A glutamate on one helix of a bacterial PhoU domain-containing protein stood out in this binding site: in the starting model, an arginine, a tryptophan and a threonine of a nanobody (VHH) all converged on it. Around it, the target's helices mixed further acids with polar and hydrophobic side chains.

Target sequence: MDPVTLETTIKVHLKEIRERLDHAASIARAAQTCAHTGDIEKGVEIALDIEQLIYEVNTLLNAASLVNRISKT

Starting nanobody: QVQLVESGGALVQPGGSLRLSCAASGFTVSSNLVRWYRQAPGKEREWVATIRFLGGRTAYEDSVKGRFTISRDDARNTVYLQMNSLKPEDTAVYYCAKLVYDPSTKDVYFSWGQGTQVTVSS

Predicted starting complex, target first:
Amino acid sequence: MDPVTLETTIKVHLKEIRERLDHAASIARAAQTCAHTGDIEKGVEIALDIEQLIYEVNTLLNAASLVNRISKT
Amino acid sequence: QVQLVESGGALVQPGGSLRLSCAASGFTVSSNLVRWYRQAPGKEREWVATIRFLGGRTAYEDSVKGRFTISRDDARNTVYLQMNSLKPEDTAVYYCAKLVYDPSTKDVYFSWGQGTQVTVSS
Repeated sequence: MDPVTLETTIKVHLKEIRERLDHAASIARAAQTCAHTGDIEKGVEIALDIEQLIYEVNTLLNAASLVNRISKT
Repeated sequence: QVQLVESGGALVQPGGSLRLSCAASGFTVSSNLVRWYRQAPGKEREWVATIRFLGGRTAYEDSVKGRFTISRDDARNTVYLQMNSLKPEDTAVYYCAKLVYDPSTKDVYFSWGQGTQVTVSS
């Protein structure tokens, strides 16, 4: 795979990571606000949406790391 | 565009059964959390059941546990609520819900369907 394609792929992975973390942060803020107003169970229930995002971030990190290792060979 | 369309609400007698459907578009039910809520007259919406994307794990509000079952059909992109042993206190408008993120505003909000009326009456 040519170097420009490898570089572009890594840039997409890093952008997708950043977007998911922004999304997770917004959910966390909403959950924290709920808990602060005394609705602890609803806060935890809202926070559950973060799980998929964290899974995807980890997957993207592994993919970017692999592509980066390939680009050095 | 996230859209949720509930169906299957009806008038049933106590002890009866009903299956509600939530047809989703704009996202996949297999990779997103989908929830059922209900709202009885004069009350706030209350959480009923959740199906989590990983492993299809389910959770239920105490008063419906053992009577209601949430499930999904990934091929039809639909979530179901099977309601058995229905009681008058289950009378409510039932909504399915998905938490939506707007990347331009960084806000999250629930997207709701129009709701489907369940009435349990002798």

All structures and binding effects described here were computed, not observed in experiments. Residues are numbered sequentially along each chain, without an antibody numbering scheme. Every swap was made in the binder, and each trial began from the best design so far, called the incumbent.

## Trial 1: positions 53, 54 and 104

F53→W/L54→F/S104→A changed two CDR2 residues and one in CDR3. F53 had rested on target E51 and Q52, and L54 on E51, while S104 had no stable partner. The swaps were predicted to be tolerated, with no clear gain, and were not kept. W53 lay against target Q52 and Y55, but F54 lost steady contact, so gains and losses may have cancelled.

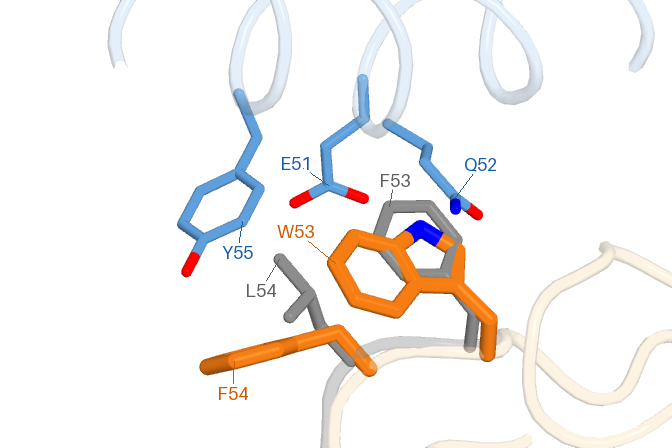
F53→W/L54→F near target E51, Q52 and Y55, with old side chains gray, new ones orange and target residues blue. The close-ups each come from a single predicted structure, whose polar contacts are dashed; the discussion ignores those that don't recur across predictions.

## Trial 2: positions 35, 52 and 110

R35→S/R52→Y/F110→W replaced two arginines: R35 in CDR1, salt-bridged to target E45 and D49, and R52 in CDR2, paired with target E51. F110 had only grazed target I46. The variant underperformed badly in silico and could not be placed reliably on the target. Removing positive charge opposite an acidic helix was a likely cause.

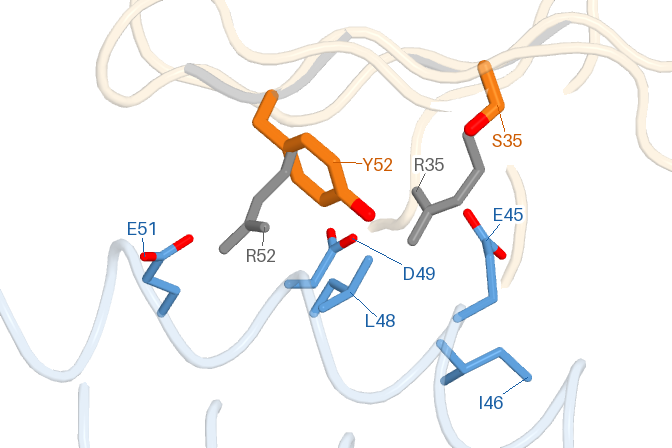
R52→Y/R35→S overlaid on the incumbent's pose, with target E45, D49 and E51.

## Trial 3: positions 31, 35 and 99

S31→T/R35→D/L99→I reversed the charge facing target E45 and D49. S31 had brushed target Q52, and L99 in CDR3 had leaned on target I27 and D49. Binding was predicted to be severely impaired. No dependable pose emerged, plausibly because the aspartate repelled the acids that R35 had attracted.

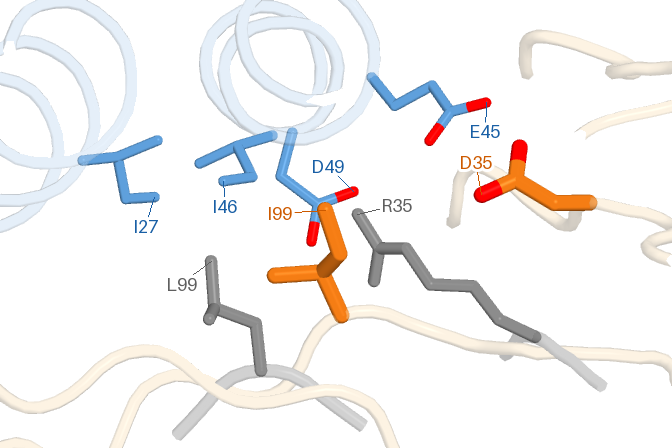
L99→I/R35→D beside target I27, E45 and D49.

## Trial 4: positions 33 and 101

Before L33→K/Y101→L, the CDR1 leucine sat against target L48 and D49, and the CDR3 tyrosine against target H23 and S26. The pair was predicted to be highly damaging. The model found no convincing placement, perhaps because two separate patches of packing were disturbed at once.

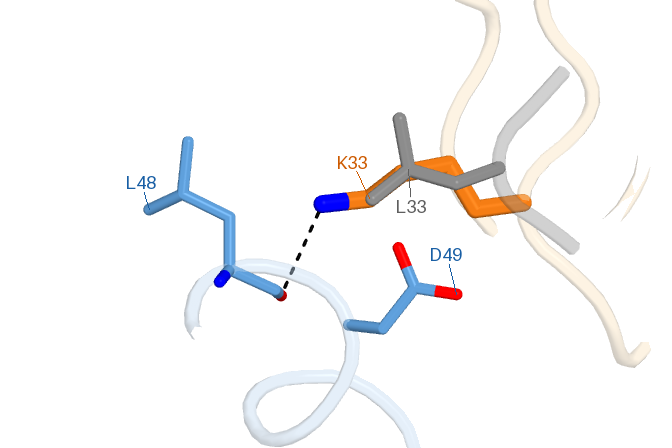
L33→K next to target L48 and D49.

## Trial 5: positions 33, 53 and 110

L33→E/F53→M/F110→Y altered the leucine on target L48 and D49, the ring on target E51 and Q52, and a marginal contact with target I46. This design heavily underperformed the incumbent in silico, and its pose was uncertain. A glutamate beside target D49 may have introduced repulsion, though that swap was not tested alone.

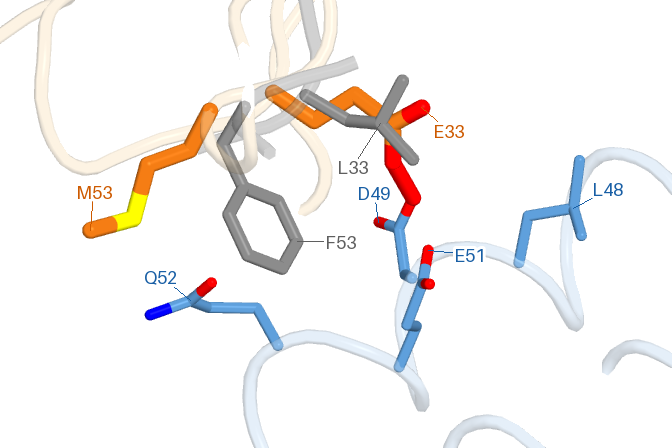
L33→E/F53→M with target L48, D49, E51 and Q52.

## Trial 6: positions 35 and 99

R35→M/L99→W exchanged the arginine bridging target E45 and D49 and enlarged the leucine touching target I27 and D49. The swaps were predicted to impair binding greatly, leaving no trustworthy pose. Methionine is long but cannot form salt bridges, and tryptophan may have crowded the same area.

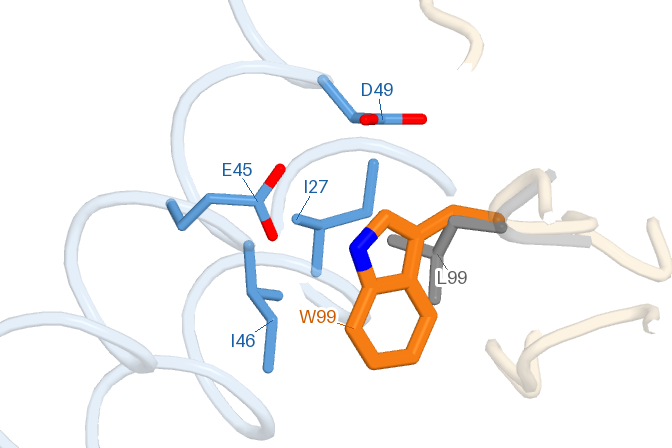
L99→W superimposed on the incumbent's pose, near target I27, I46 and D49.

## Trial 7: positions 33, 53 and 55

L33→A/F53→W/G55→Q shortened the side chain on target L48 and D49, enlarged the ring on target E51 and Q52, and replaced a glycine with no lasting contact. The combination was predicted to be strongly advantageous and became the incumbent.

A33 just reached target D49, W53 lay on target Q52 and hydrogen-bonded to E56, and binder Q55 stayed free. The telling change was at an unswapped residue. Binder R52 left target E51 to form salt bridges with E45 and D49, plus a hydrogen bond to the E45 backbone, which binder R35 gave up. Since W53 had brought no net gain in trial 1, the smaller residue 33 and the larger ring may have worked together to let R52 move.

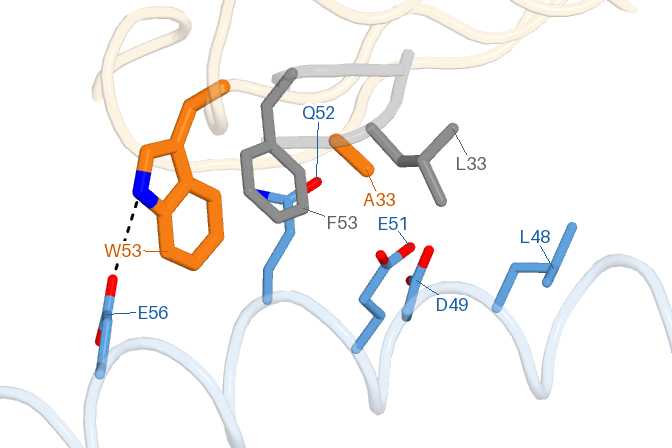
F53→W/L33→A among target L48, D49, Q52 and E56.

## Trial 8: positions 99 and 101

L99→H/Y101→R made CDR3 more polar. In the new incumbent, L99 skimmed target I27, I46 and D49, while Y101 covered target D22, H23 and S26. In silico, the variant underperformed by a wide margin. Yet H99 hydrogen-bonded to target H23 and D49, and R101 to target S26. Burying polar groups means stripping away their water, and these bonds may not have repaid that cost. Binder L54 also lost its packing on target Q52 and Y55.

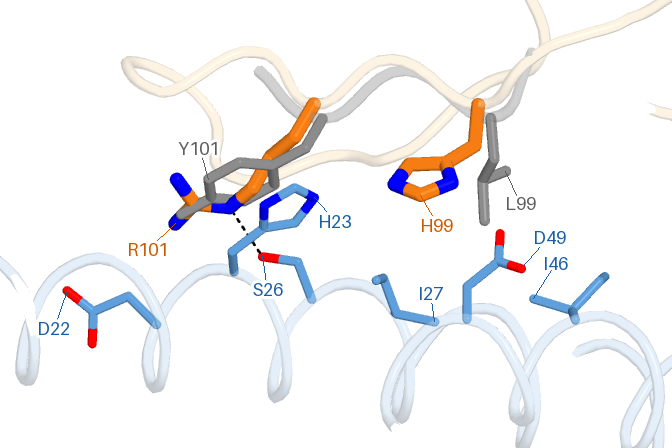
Y101→R/L99→H facing target D22, H23, S26 and D49.

## Trial 9: positions 52 and 54

R52→T/L54→E replaced the arginine now bridging target E45 and D49 and the leucine lying on target Q52 and Y55. The predicted effect was very damaging. T52 hardly reached target L48, and E54 found no stable partner. Lost salt bridges and added negative charge near an acidic surface probably both contributed.

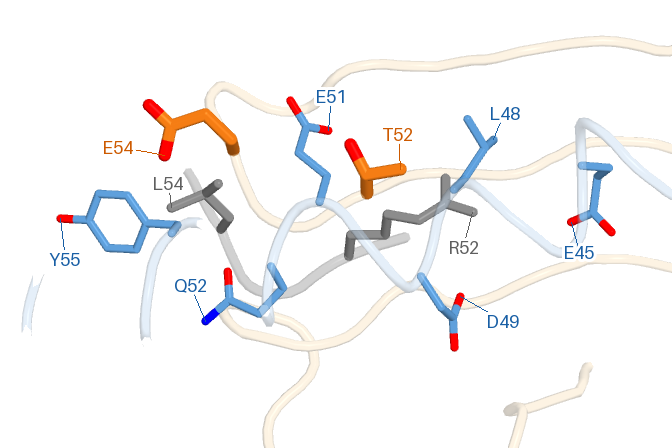
R52→T/L54→E with target E45, D49, Q52 and Y55.

## Trial 10: positions 31 and 52

S31→G/R52→Y changed a serine without steady contact and the arginine that engaged target E45, L48, D49 and Q52. Binding was predicted to be sharply impaired. Y52 still hydrogen-bonded to target E45 and touched L48, and the G31 backbone bonded to target Q52. The salt bridges from position 52 were gone, however, suggesting that neutral hydrogen bonds were a poor substitute for charge.

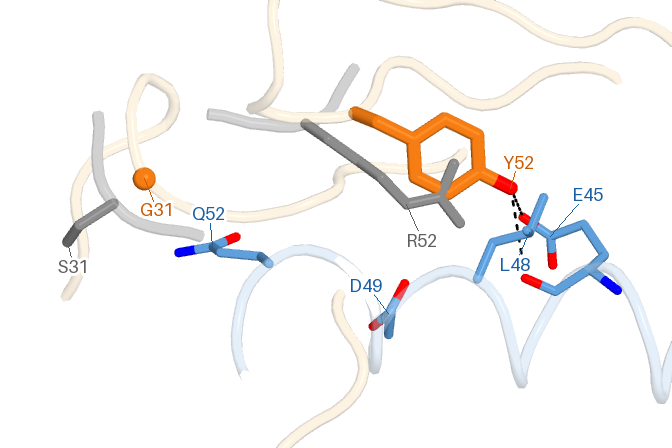
R52→Y/S31→G beside target E45, L48, D49 and Q52.

## Trial 11: positions 54 and 107

L54→F/D107→E put a ring in place of the leucine on target Q52 and Y55 and lengthened a CDR3 acid that had no regular partner. The swaps were predicted to improve binding, and both were carried forward in a new incumbent.

F54 spread across target E51, Q52 and Y55, whereas E107 merely brushed target S26. Broader aromatic packing seemed the likelier explanation, although the swaps were not separated. The same phenylalanine had made no steady contact in trial 1, so its usefulness probably depended on its neighbours.

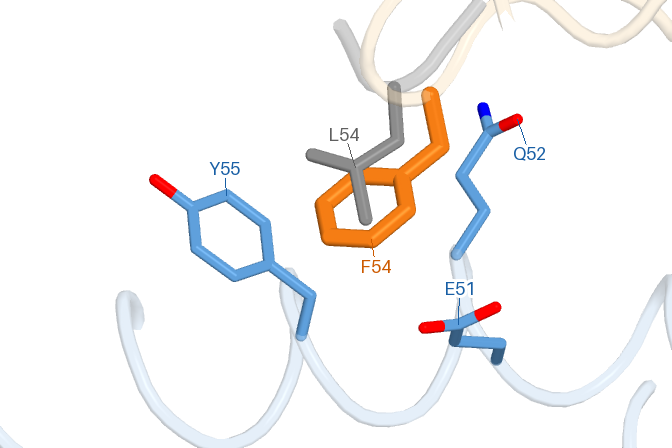
L54→F against target E51, Q52 and Y55.

## Trial 12: positions 35, 52 and 108

R35→N/R52→Y/V108→Y took both arginines off target E45 and D49 and enlarged a CDR3 valine seated on target S26 and I27. The set was predicted to be severely damaging. No reliable complex was modelled, consistent with the earlier losses of R35, and the effect of Y108 could not be distinguished.

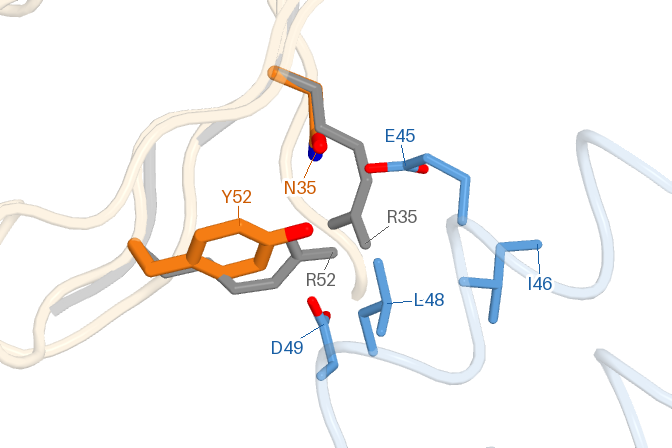
R52→Y/R35→N laid over the incumbent's pose, with target E45, L48 and D49.

## Trial 13: positions 33, 52 and 99

A33→K/R52→D/L99→N reversed the charge of an arginine paired with target E45 and D49, and changed two residues in faint contact with D49. The variant greatly underperformed in silico. K33 bonded to the backbone of target L48, but D52 sat near the like-charged target E51, and binder T50 lost its hydrogen bond to target E45. A lysine nearby apparently could not stand in for R52.

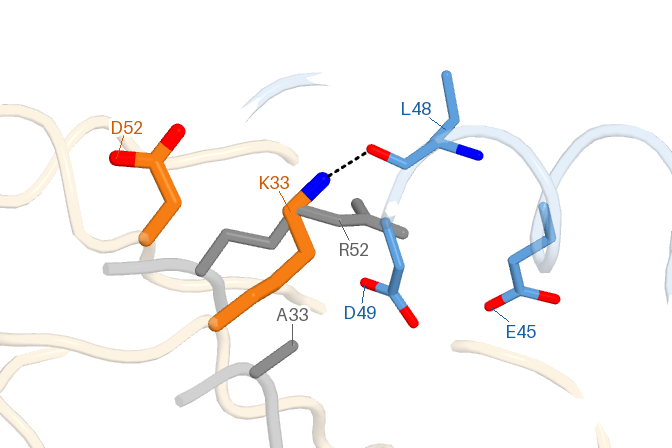
R52→D/A33→K near target E45, L48 and D49.

## Trial 14: positions 35, 101 and 106

R35→K/Y101→T/K106→Y spanned the site. R35 had bridged target E45 and D49, and Y101 had covered target D22, H23 and S26. K106 had paired with target D22 and made backbone hydrogen bonds with S26 and R29. These swaps were predicted to impair binding drastically, and no credible pose remained. Lysine keeps arginine's charge but lacks its broad hydrogen-bonding head, though the CDR3 changes could equally have been responsible.

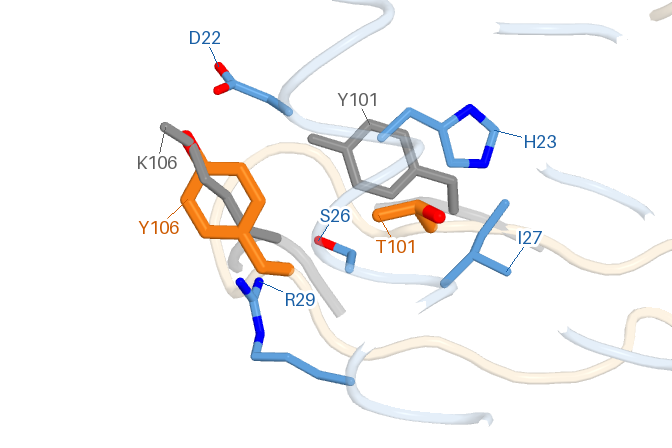
K106→Y/Y101→T alongside target D22, H23, S26 and R29.

## Trial 15: positions 53 and 100

W53→F/V100→L restored the original ring at target Q52 and changed a valine with no persistent contact. The pair was predicted to be strongly damaging. F53 touched target E51, Q52 and Y55, and L100 remained unengaged, but binder R52 abandoned target E45 and D49 for E51. This suggested that tryptophan helped position R52, and that A33 alone was not enough.

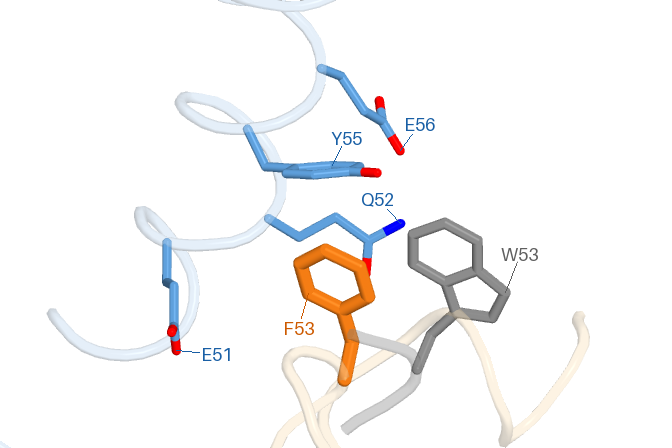
W53→F with target E51, Q52, Y55 and E56.

## Trial 16: positions 50 and 54

T50→Y/F54→N replaced a threonine hydrogen-bonded to target E45 and the ring across target E51, Q52 and Y55. Against the incumbent, it underperformed severely in silico. Y50 engaged target L48, N54 kept only glancing contacts, and binder R52 turned from target E45 and L48 toward E51. The bulky tyrosine may have displaced the arginine while the asparagine gave up packing.

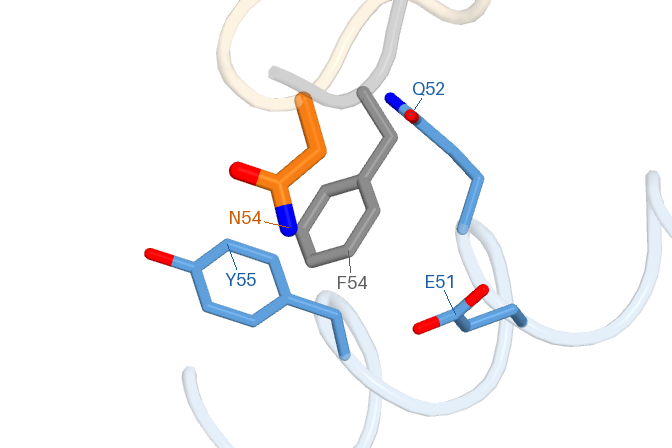
F54→N beside target E51, Q52 and Y55.

## Trial 17: positions 33, 53 and 54

A33→L/W53→F/F54→L restored three starting residues. A33 had grazed target D49, W53 had rested on target Q52, and F54 had spanned target E51, Q52 and Y55. The reversal was predicted to be highly damaging. L33 regained target L48 and D49, while binder R52 switched back to target E51. As in trial 15, recovered packing seemed unable to offset that switch.

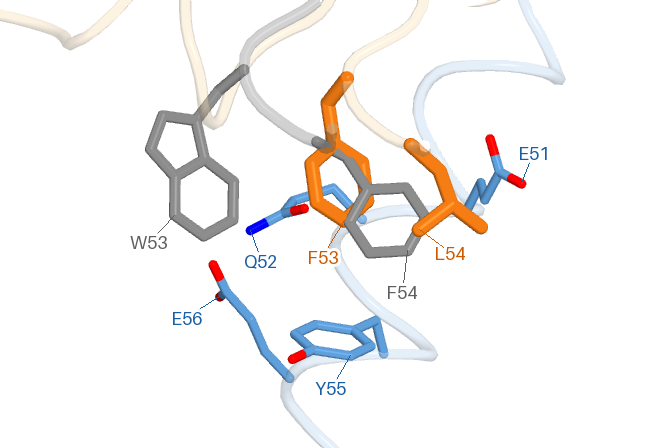
F54→L/W53→F near target E51, Q52, Y55 and E56.

## Trial 18: positions 52 and 53

R52→N/W53→N placed small amides where the arginine had bridged target E45 and D49 and the tryptophan had met target Q52. Binding was predicted to be impaired, though less than in the other losing trials. N53 still touched target Q52, but N52 had no steady contact. Lost salt bridges probably accounted for the decline, but the contacts did not explain why it was milder.

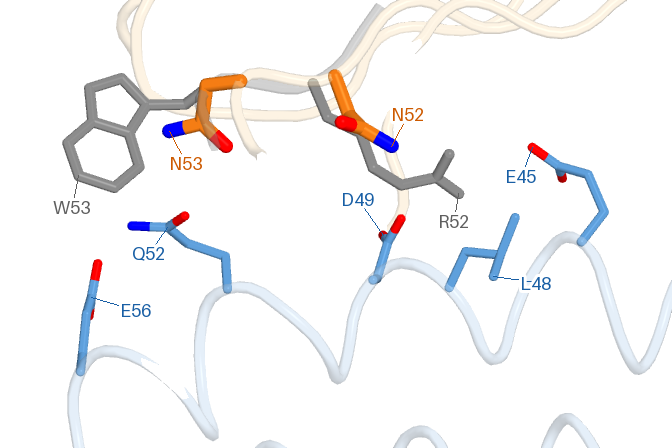
R52→N/W53→N with target E45, D49, Q52 and E56.

## What the predictions favored

The best design was the one from trial 11, carrying L33→A/F53→W/L54→F/G55→Q/D107→E. It far outperformed the starting nanobody in silico, and its interface was predicted with moderate confidence.

Final nanobody: QVQLVESGGALVQPGGSLRLSCAASGFTVSSNAVRWYRQAPGKEREWVATIRWFQGRTAYEDSVKGRFTISRDDARNTVYLQMNSLKPEDTAVYYCAKLVYDPSTKEVYFSWGQGTQVTVSS

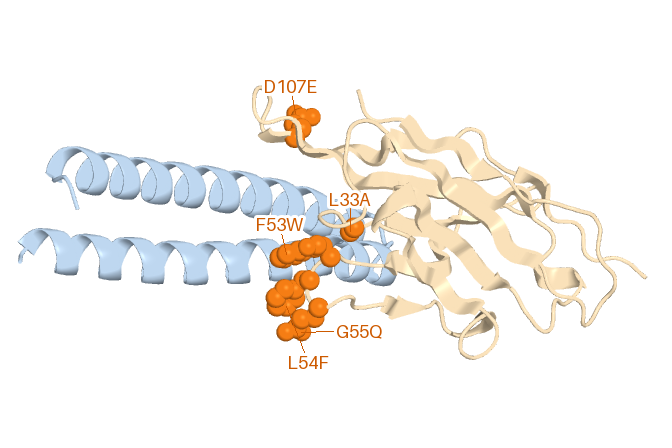
The final complex, with the target pale blue, the binder pale orange and side chains that differ from the start as orange spheres.

Above all, the predictions favored arginines at binder positions 35 and 52, both directed at target E45 and D49, with binder W47 and T50 adding hydrogen bonds to E45. That arrangement appeared when a small residue at 33 accompanied tryptophan at 53. In that setting, phenylalanine at 54 suited the surface formed by target E51, Q52 and Y55, and binder R57 paired with E51.

In CDR3, the best model kept tyrosine at 101 over target D22, H23 and S26, lysine at 106 against target D22, and hydrophobic V108 and F110 on target I27 and I46, respectively. Because swaps always came in groups, these individual preferences remained inferences.

The predictions disfavored removing either arginine, placing acids opposite the acidic helix, adding bulk at 50, shrinking the rings at 53 and 54, and making 99 polar. Extra hydrogen bonds or packing did not rescue any variant that gave up an arginine's salt bridge to target E45.